# Fitting an antibody Fv to a charged helical surface

The site on this GNAT family N-acetyltransferase from Pseudomonadota poses a problem of mixed chemistry. Its helices and adjoining loops put lysines and an arginine close to acidic side chains, with leucine and phenylalanine among them. A binder has to cover the nonpolar patches while compensating any charged group that it takes away from water.

Target sequence: MTDYSCLLETPSVQVYQALRTGSGLSGKTDEAALRGLPNTLFAVQILHQSQPVGMGRVIGDGGCFFQVVDIAVLKAHQGKGLGKRIMGEILKYIEANVPESGYVSLIADGQAQDLYAQFGFVHTAPRSVGMAYRRPGEGA

Starting Fv: VH: QVQLKESGPGLVAPSQSLSITCTVSGFSLTSYDVNWVRQPPGKGLEWLGMISDEDSLAYNSALKSRLSISKDNSKSQVFLKMNSLHTDDTARYYCARVLRLSLDYWGQGTTLTVSS VL: DIQMTQSPASLSASVGETVTITCRASGNEELLVAWYQQKQGKSPQLLVYYDSKLADGVPSRFSGSGSGTQYSLKINSLQPEDFGSYYCQHGDYPPSTFGGGTKLEIK

Folding the sequences together gives this model.
């Protein structure tokens, strides 16, 4: 029996950090996570034998702008459809809770584009492009 | 114009093997999962297994030892094999595309009869 | 594997009535349930995904709902074309399973 289950709760800081780094995403400081996680609009975790192995989150103002963030599955559990399961819960939330004119976006890493496209996300280029703030002194 | 079409042998003797081909058009097998589902005469739908856009496989636990799914992305074909056939394997066999965790397009199905 | 227990197995109703079909998932998991309609001799067709979202072209008299392990498909004001078989399914993660089906017949 593949004891995967779904938990619709924001992860703790410790779980969040473990899932980010264990999936290949960059870490966040404890301060950033402590401040950010309470502002989550919706979160899903995937559990295996009661241990968190994947997550996804929606953040935003609750009306006009929403962003899908933190789609992560531990490397040992990748390739098993869990990313699609996470996106399914996120899209169920979006369809039920995002009002007309609400804008939902994400920033896709190259390999993840196909996953997000299957759930209705499209490139905004060339009409618009993503831009990220680069702090002074980072990656010169 | 998403389409799926199953083709198979129609009639097979017990203990032999089944091979069914699902030919798809209007989408790429590198971008969508395909599921196999069967329906015995007068009965409900039974999920058999899947092959993902990334070649991950899963099978119905009760049938796992007898099933094999593969695909050829360049030919737009998905293949279902089932060994050691029983008369209980008589059914209509479908392939279907997955979108948003549901089966949004189905083939018309192909009937398999297992009879001596 | 998650089992989907669908009820009733068969249901007789008149045009204009409202009916409800239910599925219960084994275990204690939150699922994303889809519903399918199958008319005699035809392939299944998707009605509802994500528990409650109607597929394109599905009349608004159909509605889905669910929470916890309990999921429902409701058909308001039955029309002659609504008679046939209905199946729930979870596609959350493999292995996927279907409910046993409900045959909806004209009374």
């Amino acid at each position: 029996m593949t004891d995967y289950s779904c938990l619709l709760e924001t992860p703790s800081v410790q779980v969040y950090q473990a899932l980010r780094t264990g999936s290949g995403l960059s870490g966040k400081t404890d301060e950033a996570a402590l401040r950010g996680l309470p502002n989550t609009l919706f979160a899903v975790q995937i559990l295996h034998q009661s241990q968190p192995v994947g997550m996804g989150r929606v953040i935003g103002d609750g009306g006009c702008f929403f962003q899908v963030v933190d789609i992560a599955v531990l490397k040992a559990h990748q390739g098993k459809g869990l990313g699609k399961r996470i996106m399914g819960e996120i899209l169920k939330y979006i369809e039920a809770n995002v009002p007309e004119s609400g804008y939902v976006s994400l920033i896709a890493d190259g390999q993840a584009q196909d996953l997000y496209a299957q759930f209705g996300f499209v490139h905004t280029a060339p009409r618009s492009v993503g831009m990220a703030y680069r702090r002074p002194g980072e990656g010169a | 114009q998403v389409q799926l079409k199953e083709s198979g042998p129609g009639l097979v003797a017990p203990s032999q093997s089944l091979s069914i081909t699902c030919t798809v058009s209007g989408f790429s097998l590198t971008s969508y999962d395909v599921n196999w589902v069967r329906q015995p005469p007068g009965k409900g739908l039974e999920w058999l297994g899947m092959i993902s856009d990334e070649d991950s496989l899963a099978y119905n636990s009760a049938l796992k030892s007898r099933l094999s799914i593969s695909k050829d992305n360049s030919k737009s074909q998905v293949f279902l094999k089932m060994n050691s056939l029983h008369t209980d394997d008589t059914a209509r066999y479908y392939c279907a595309r997955v979108l948003r965790l549901s089966l949004d397009y189905w083939g018309q199905g192909t009937t398999l009869t297992v009879s001596s | 594997d998650i089992q989907m227990t669908q009820s009733p197995a068969s249901l007789s109703a008149s045009v204009g009535e409202t009916v409800t079909i239910t599925c219960r998932a084994s275990g204690n998991e939150e699922l994303l349930v889809a519903w399918y309609q199958q008319k005699q001799g035809k392939s299944p067709q998707l009605l509802v995904y994500y528990d409650s979202k109607l597929a394109d072209g599905v009349p608004s008299r159909f509605s889905g709902s669910g929470s916890g392990t309990q999921y429902s498909l409701k058909i308001n004001s039955l029309q002659p074309e609504d008679f046939g078989s209905y199946y729930c399914q979870h596609g959350d993660y493999p292995p996927s399973t279907f409910g046993g089906g409900t045959k909806l017949e004209i009374k």

Nothing here is measured: the structures are models, and every effect on binding is judged from how favorably a structure predictor rates the interface.

Numbering runs sequentially along each chain, without an antibody numbering scheme. Binder residues are marked VH or VL, and unmarked residues belong to the target. Each variant is built on and compared with the incumbent, the best design up to that point.

## CDR-H1 and CDR-H2

What does VH p.Ser56Tyr do in CDR-H2? It brings a predicted gain and becomes the incumbent. The serine hydrogen-bonds to the backbone of Gly79, whereas the tyrosine lies against both Gly79 and Lys80. A flat ring suits the exposed backbone of a glycine and the aliphatic stem of a lysine, and that broader coverage probably outweighs the lost bond.

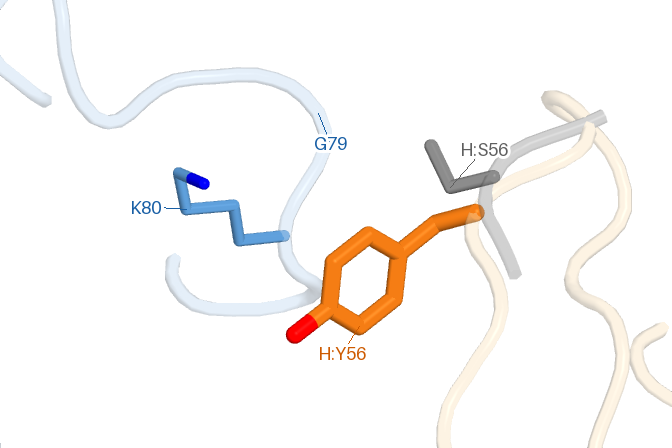
VH p.Ser56Tyr beside Gly79 and Lys80, with the old side chain gray, the new one orange and target residues blue. In every panel, a dashed line is a polar contact in that particular model; the text goes by what most predictions agree on, which may be fewer bonds.

How does VH p.Asp33Ala, in CDR-H1, compare? The predicted loss is large, and the incumbent stays. The aspartate forms a salt bridge with Lys84, and with alanine in its place the model finds no reliable docking arrangement. A methyl group cannot compensate the lysine's charge, which suggests that this ion pair anchors the heavy chain.

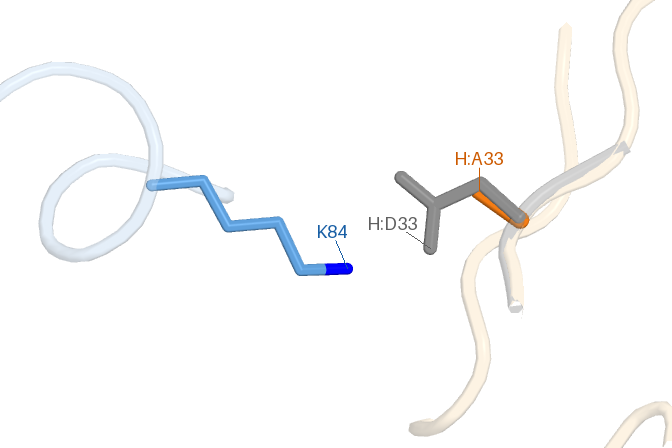
VH p.Asp33Ala with Lys84, the variant laid onto the earlier design's pose.

What follows from VH p.Asp53Ser + VH p.Glu54Arg + VL p.Tyr93His? This variant is a far poorer predicted binder and is dropped. In the incumbent, VH Asp53 pairs with Lys84 and hydrogen-bonds to Gln118, VH Glu54 grazes Gly79, and VL Tyr93 rests on Arg85. The variant has no dependable pose. Removing acids and adding an arginine near target lysines is plausibly unfavorable, but the three effects cannot be separated.

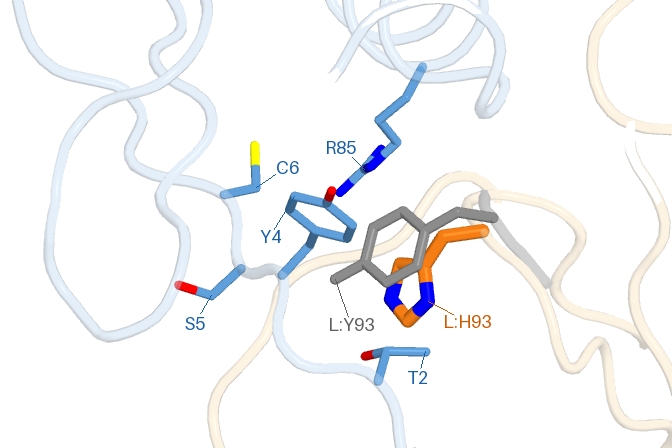
VL p.Tyr93His near Tyr4 and Arg85, the variant laid onto the earlier design's pose.

## CDR-H3 and the nonpolar contacts

What is the effect of VH p.Leu101Tyr in CDR-H3? It is expected to reduce affinity sharply, so leucine stays. The leucine nestles against Lys84 and Phe119, while the tyrosine variant cannot be placed with confidence. A longer, rigid ring with a polar tip may be too much for a space that a branched aliphatic side chain fills.

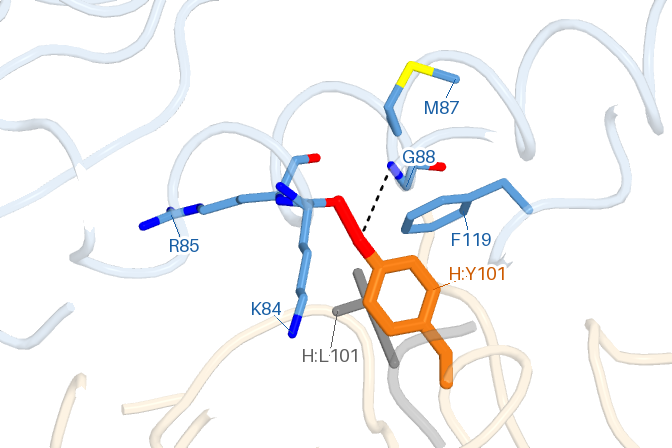
VH p.Leu101Tyr among Lys84, Met87, Gly88 and Phe119.

And VH p.Arg100Lys, one position earlier? The predicted effect is negative, and arginine is retained. The arginine only brushes Gln118, Phe119 and Gly120. Lysine packs against Phe119, but elsewhere VL Tyr50 loses its contact with Lys92. Since the charge is unchanged, the shape or hydrogen bonding of the guanidinium group may help organize the neighboring loops.

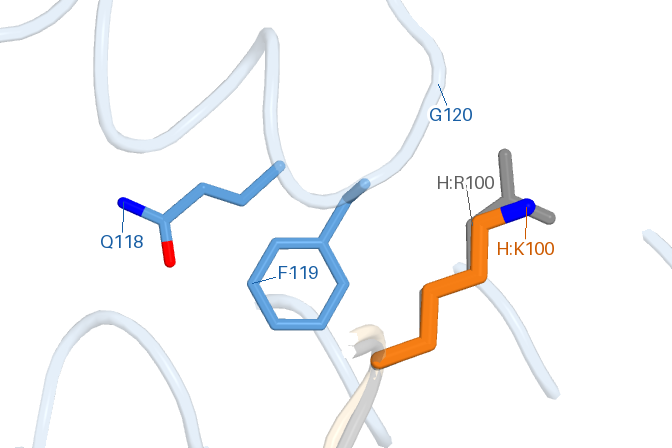
VH p.Arg100Lys beside Gln118, Phe119 and Gly120.

Where does VH p.Tyr56Arg + VH p.Leu99Arg + VL p.Leu32Trp rank? Far lower, leaving the incumbent in place. VH Tyr56 covers Gly79 and Lys80, VH Leu99 leans on Gln118, and VL Leu32 sits against Gly88, Glu89 and Lys92. After the replacements, no convincing complex emerges. Extra positive charge near lysines could be responsible, as could a bulky indole pressed against the helix.

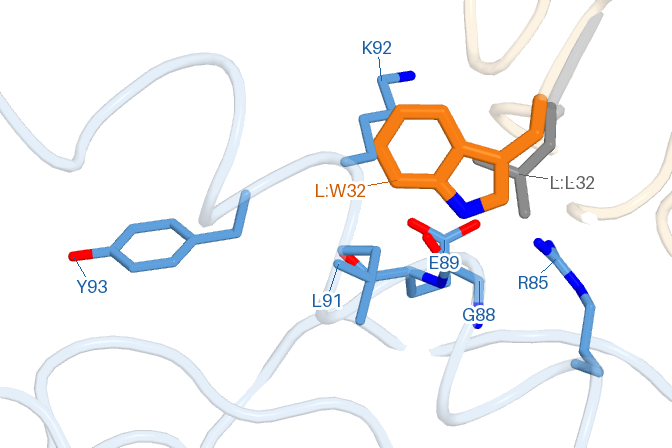
VL p.Leu32Trp near Gly88, Glu89, Leu91 and Lys92, the variant laid onto the earlier design's pose.

## The edges of the site and the loops between

What does VL p.Lys53Arg change in CDR-L2? It gives a large predicted gain and takes over as incumbent. Both side chains form a salt bridge with Glu95, and the lysine also packs on it. Arginine's planar group can engage both carboxylate oxygens, which may give better geometry.

The whole pose also shifts. VH Arg100 gains a backbone-to-backbone hydrogen bond with Gln118, the VL Glu30 backbone bonds to Lys92, and VL Leu32 reaches Leu91. In exchange, VH Leu101 leaves Lys84, VL Glu29 leaves Ser5, and VL Leu32 leaves Gly88. The benefit may therefore come from the reseated interface as much as from the ion pair.

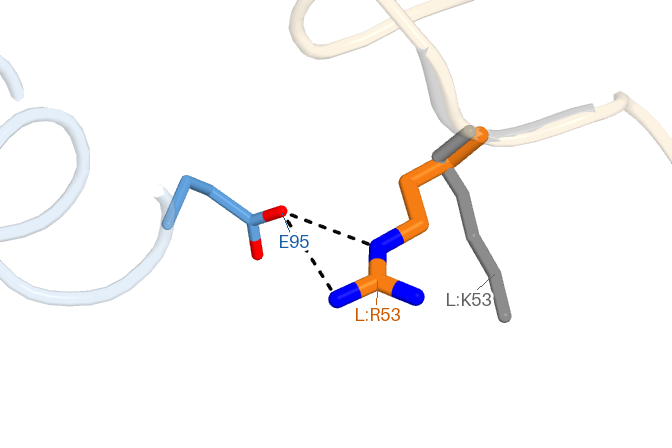
VL p.Lys53Arg with Glu95, the old binder laid onto the new pose.

How does VH p.Ser31Lys fare in CDR-H1? Predicted binding is about the same, and the incumbent stands. The backbone hydrogen bond to Gln118 persists, and the lysine adds packing against Asp114. Despite their opposite charges, no salt bridge appears, and the extra contact seems to be worth little.

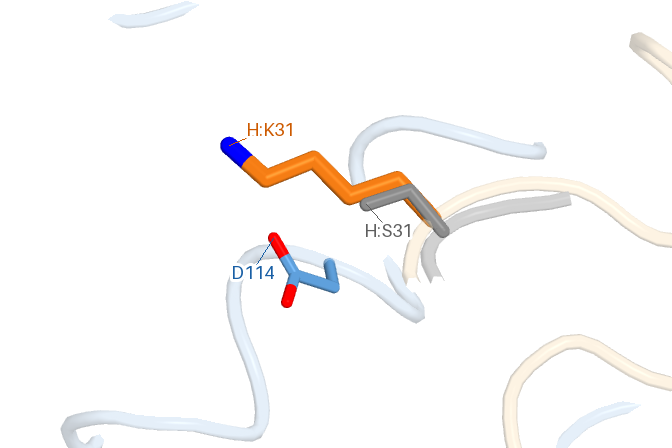
VH p.Ser31Lys beside Asp114.

What comes of VH p.Leu99Ser + VH p.Arg100His + VL p.Asp92Trp? A large predicted loss results, and none is kept. In the incumbent, VH Leu99 packs on Gln118, VH Arg100 bonds to it through the backbone, and VL Asp92 now forms a salt bridge with Lys92. The variant's placement is too uncertain to read contacts from. Less packing, an altered CDR-H3 and the loss of an acid could each contribute.

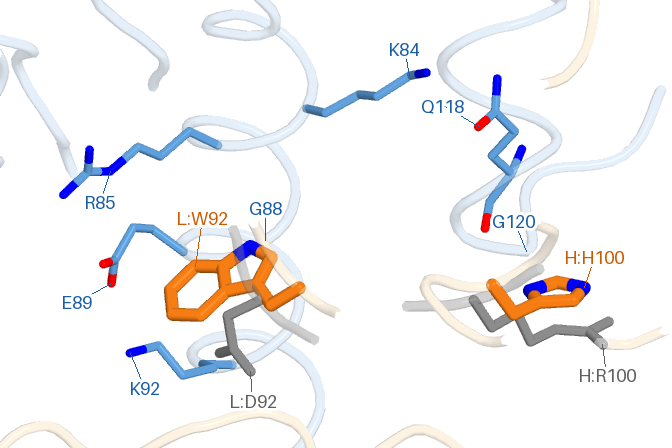
VL p.Asp92Trp and VH p.Arg100His, with target residues including Arg85, Lys92 and Gln118.

What about VL p.Arg53Tyr in CDR-L2? It ranks much lower, so arginine remains. Tyrosine hydrogen-bonds to Glu95 and packs against it, but the salt bridge is gone and VL Tyr50 loses its own contact with Glu95. Taken with the lysine result, this suggests that the position needs a positive charge, best delivered by arginine.

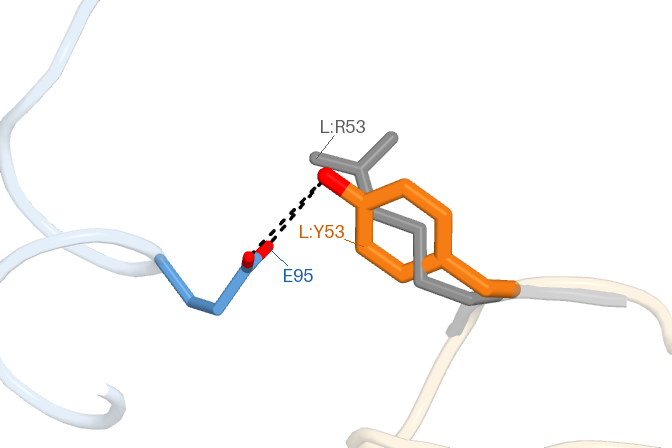
VL p.Arg53Tyr beside Glu95.

## The light-chain loops and the periphery

How does VH p.Ser31Lys + VL p.Asp51Thr + VL p.Pro94Leu compare? It is a better predicted binder and becomes the incumbent with all three replacements. VH Lys31 again touches Asp114 and keeps the backbone bond to Gln118. Neither VL position holds a steady target contact before or after, VL Asp51 having lost its original salt bridge to Lys92 by this stage.

Elsewhere, VH Arg100 settles on Gly120, and VL Tyr93 gains hydrogen bonds to Glu89 and Lys92. Because the lysine alone is neutral, the light-chain replacements probably contribute, perhaps by adjusting loop shape, but neither can be credited individually.

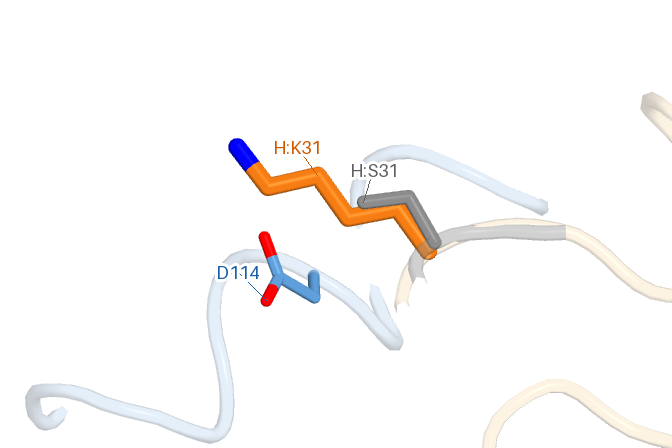
VH p.Ser31Lys next to Asp114.

What does VH p.Leu103Phe do in CDR-H3? The predicted effect is negligible, and it is not carried forward. Neither side chain makes a lasting contact with the target, so the larger ring apparently has nothing to add.

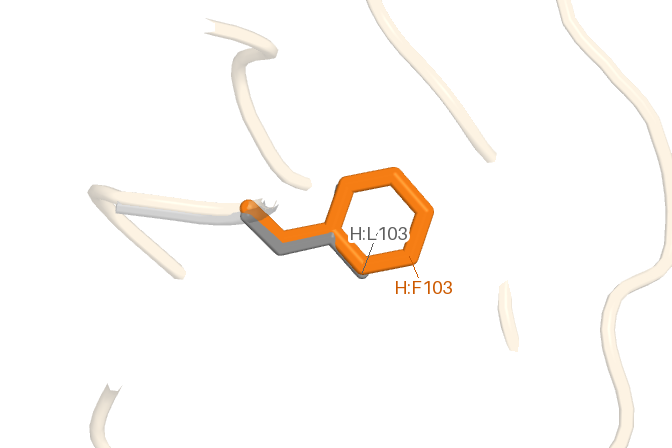
VH p.Leu103Phe, with no target residue close enough to be drawn.

And VL p.Glu30Pro in CDR-L1? This variant ranks about level, and the incumbent is kept. The backbone hydrogen bond to Lys92 survives, and VL Leu32 picks up a contact with Glu95. Proline retains a backbone carbonyl, which may explain why the glutamate side chain is dispensable.

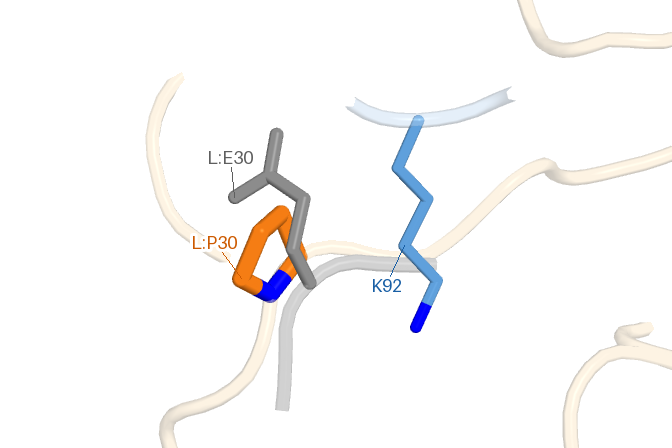
VL p.Glu30Pro beside Lys92.

What happens with VL p.Tyr50Ser + VL p.Arg53Tyr + VL p.Asp92Asn? The predicted effect is strongly negative, and the variant is set aside. VL Tyr50 packs on Leu91 and Glu95 and hydrogen-bonds to the Phe119 backbone, whereas serine only skims the first two. The salt bridges from VL Arg53 to Glu95 and from VL Asp92 to Lys92 dwindle to glancing contacts. A new hydrogen bond from VL Ser52 to Glu95 does not make up for this. VL p.Arg53Tyr already causes a large predicted loss alone, so the cost of the other two is unknown.

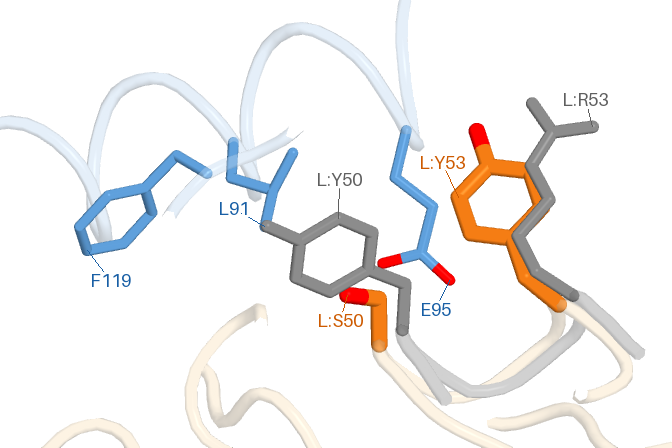
VL p.Tyr50Ser and VL p.Arg53Tyr with Leu91, Glu95 and Phe119.

## The complete interface

The best design carries VH p.Ser31Lys + VH p.Ser56Tyr + VL p.Asp51Thr + VL p.Lys53Arg + VL p.Pro94Leu. It is a far better predicted binder than the starting Fv, and its interface is modelled with confidence.

Final Fv: VH: QVQLKESGPGLVAPSQSLSITCTVSGFSLTKYDVNWVRQPPGKGLEWLGMISDEDYLAYNSALKSRLSISKDNSKSQVFLKMNSLHTDDTARYYCARVLRLSLDYWGQGTTLTVSS VL: DIQMTQSPASLSASVGETVTITCRASGNEELLVAWYQQKQGKSPQLLVYYTSRLADGVPSRFSGSGSGTQYSLKINSLQPEDFGSYYCQHGDYLPSTFGGGTKLEIK

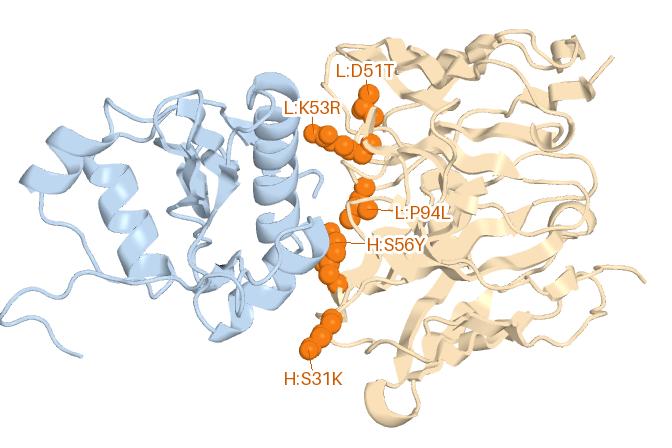
The final complex, with the target pale blue, the binder pale orange and side chains that differ from the start as orange spheres.

The predictions favor well-placed complementary charges: an acid at VH 33 for Lys84 and an arginine at VL 53 for Glu95. They also favor a compact aliphatic side chain at VH 101 against Phe119, arginine at VH 100 beside Gln118 and Gly120, and an aromatic ring at VH 56, which ends up on Met1 and Lys80.

Other positions are changed only in groups, so their individual importance is less certain. VH Asp53 and VL Asp92 pair with Lys84 and Lys92, VH Leu99 packs on Gln118, VL Leu32 and VL Tyr50 cover Leu91, and VL Tyr93 bonds to Glu89 and Lys92. VH 31, VH 103 and VL 30 tolerate the replacements tried.

The predictions argue against neutralizing the partners of Lys84 and Glu95, putting a bulky ring at VH 101, or assuming that lysine and arginine are interchangeable.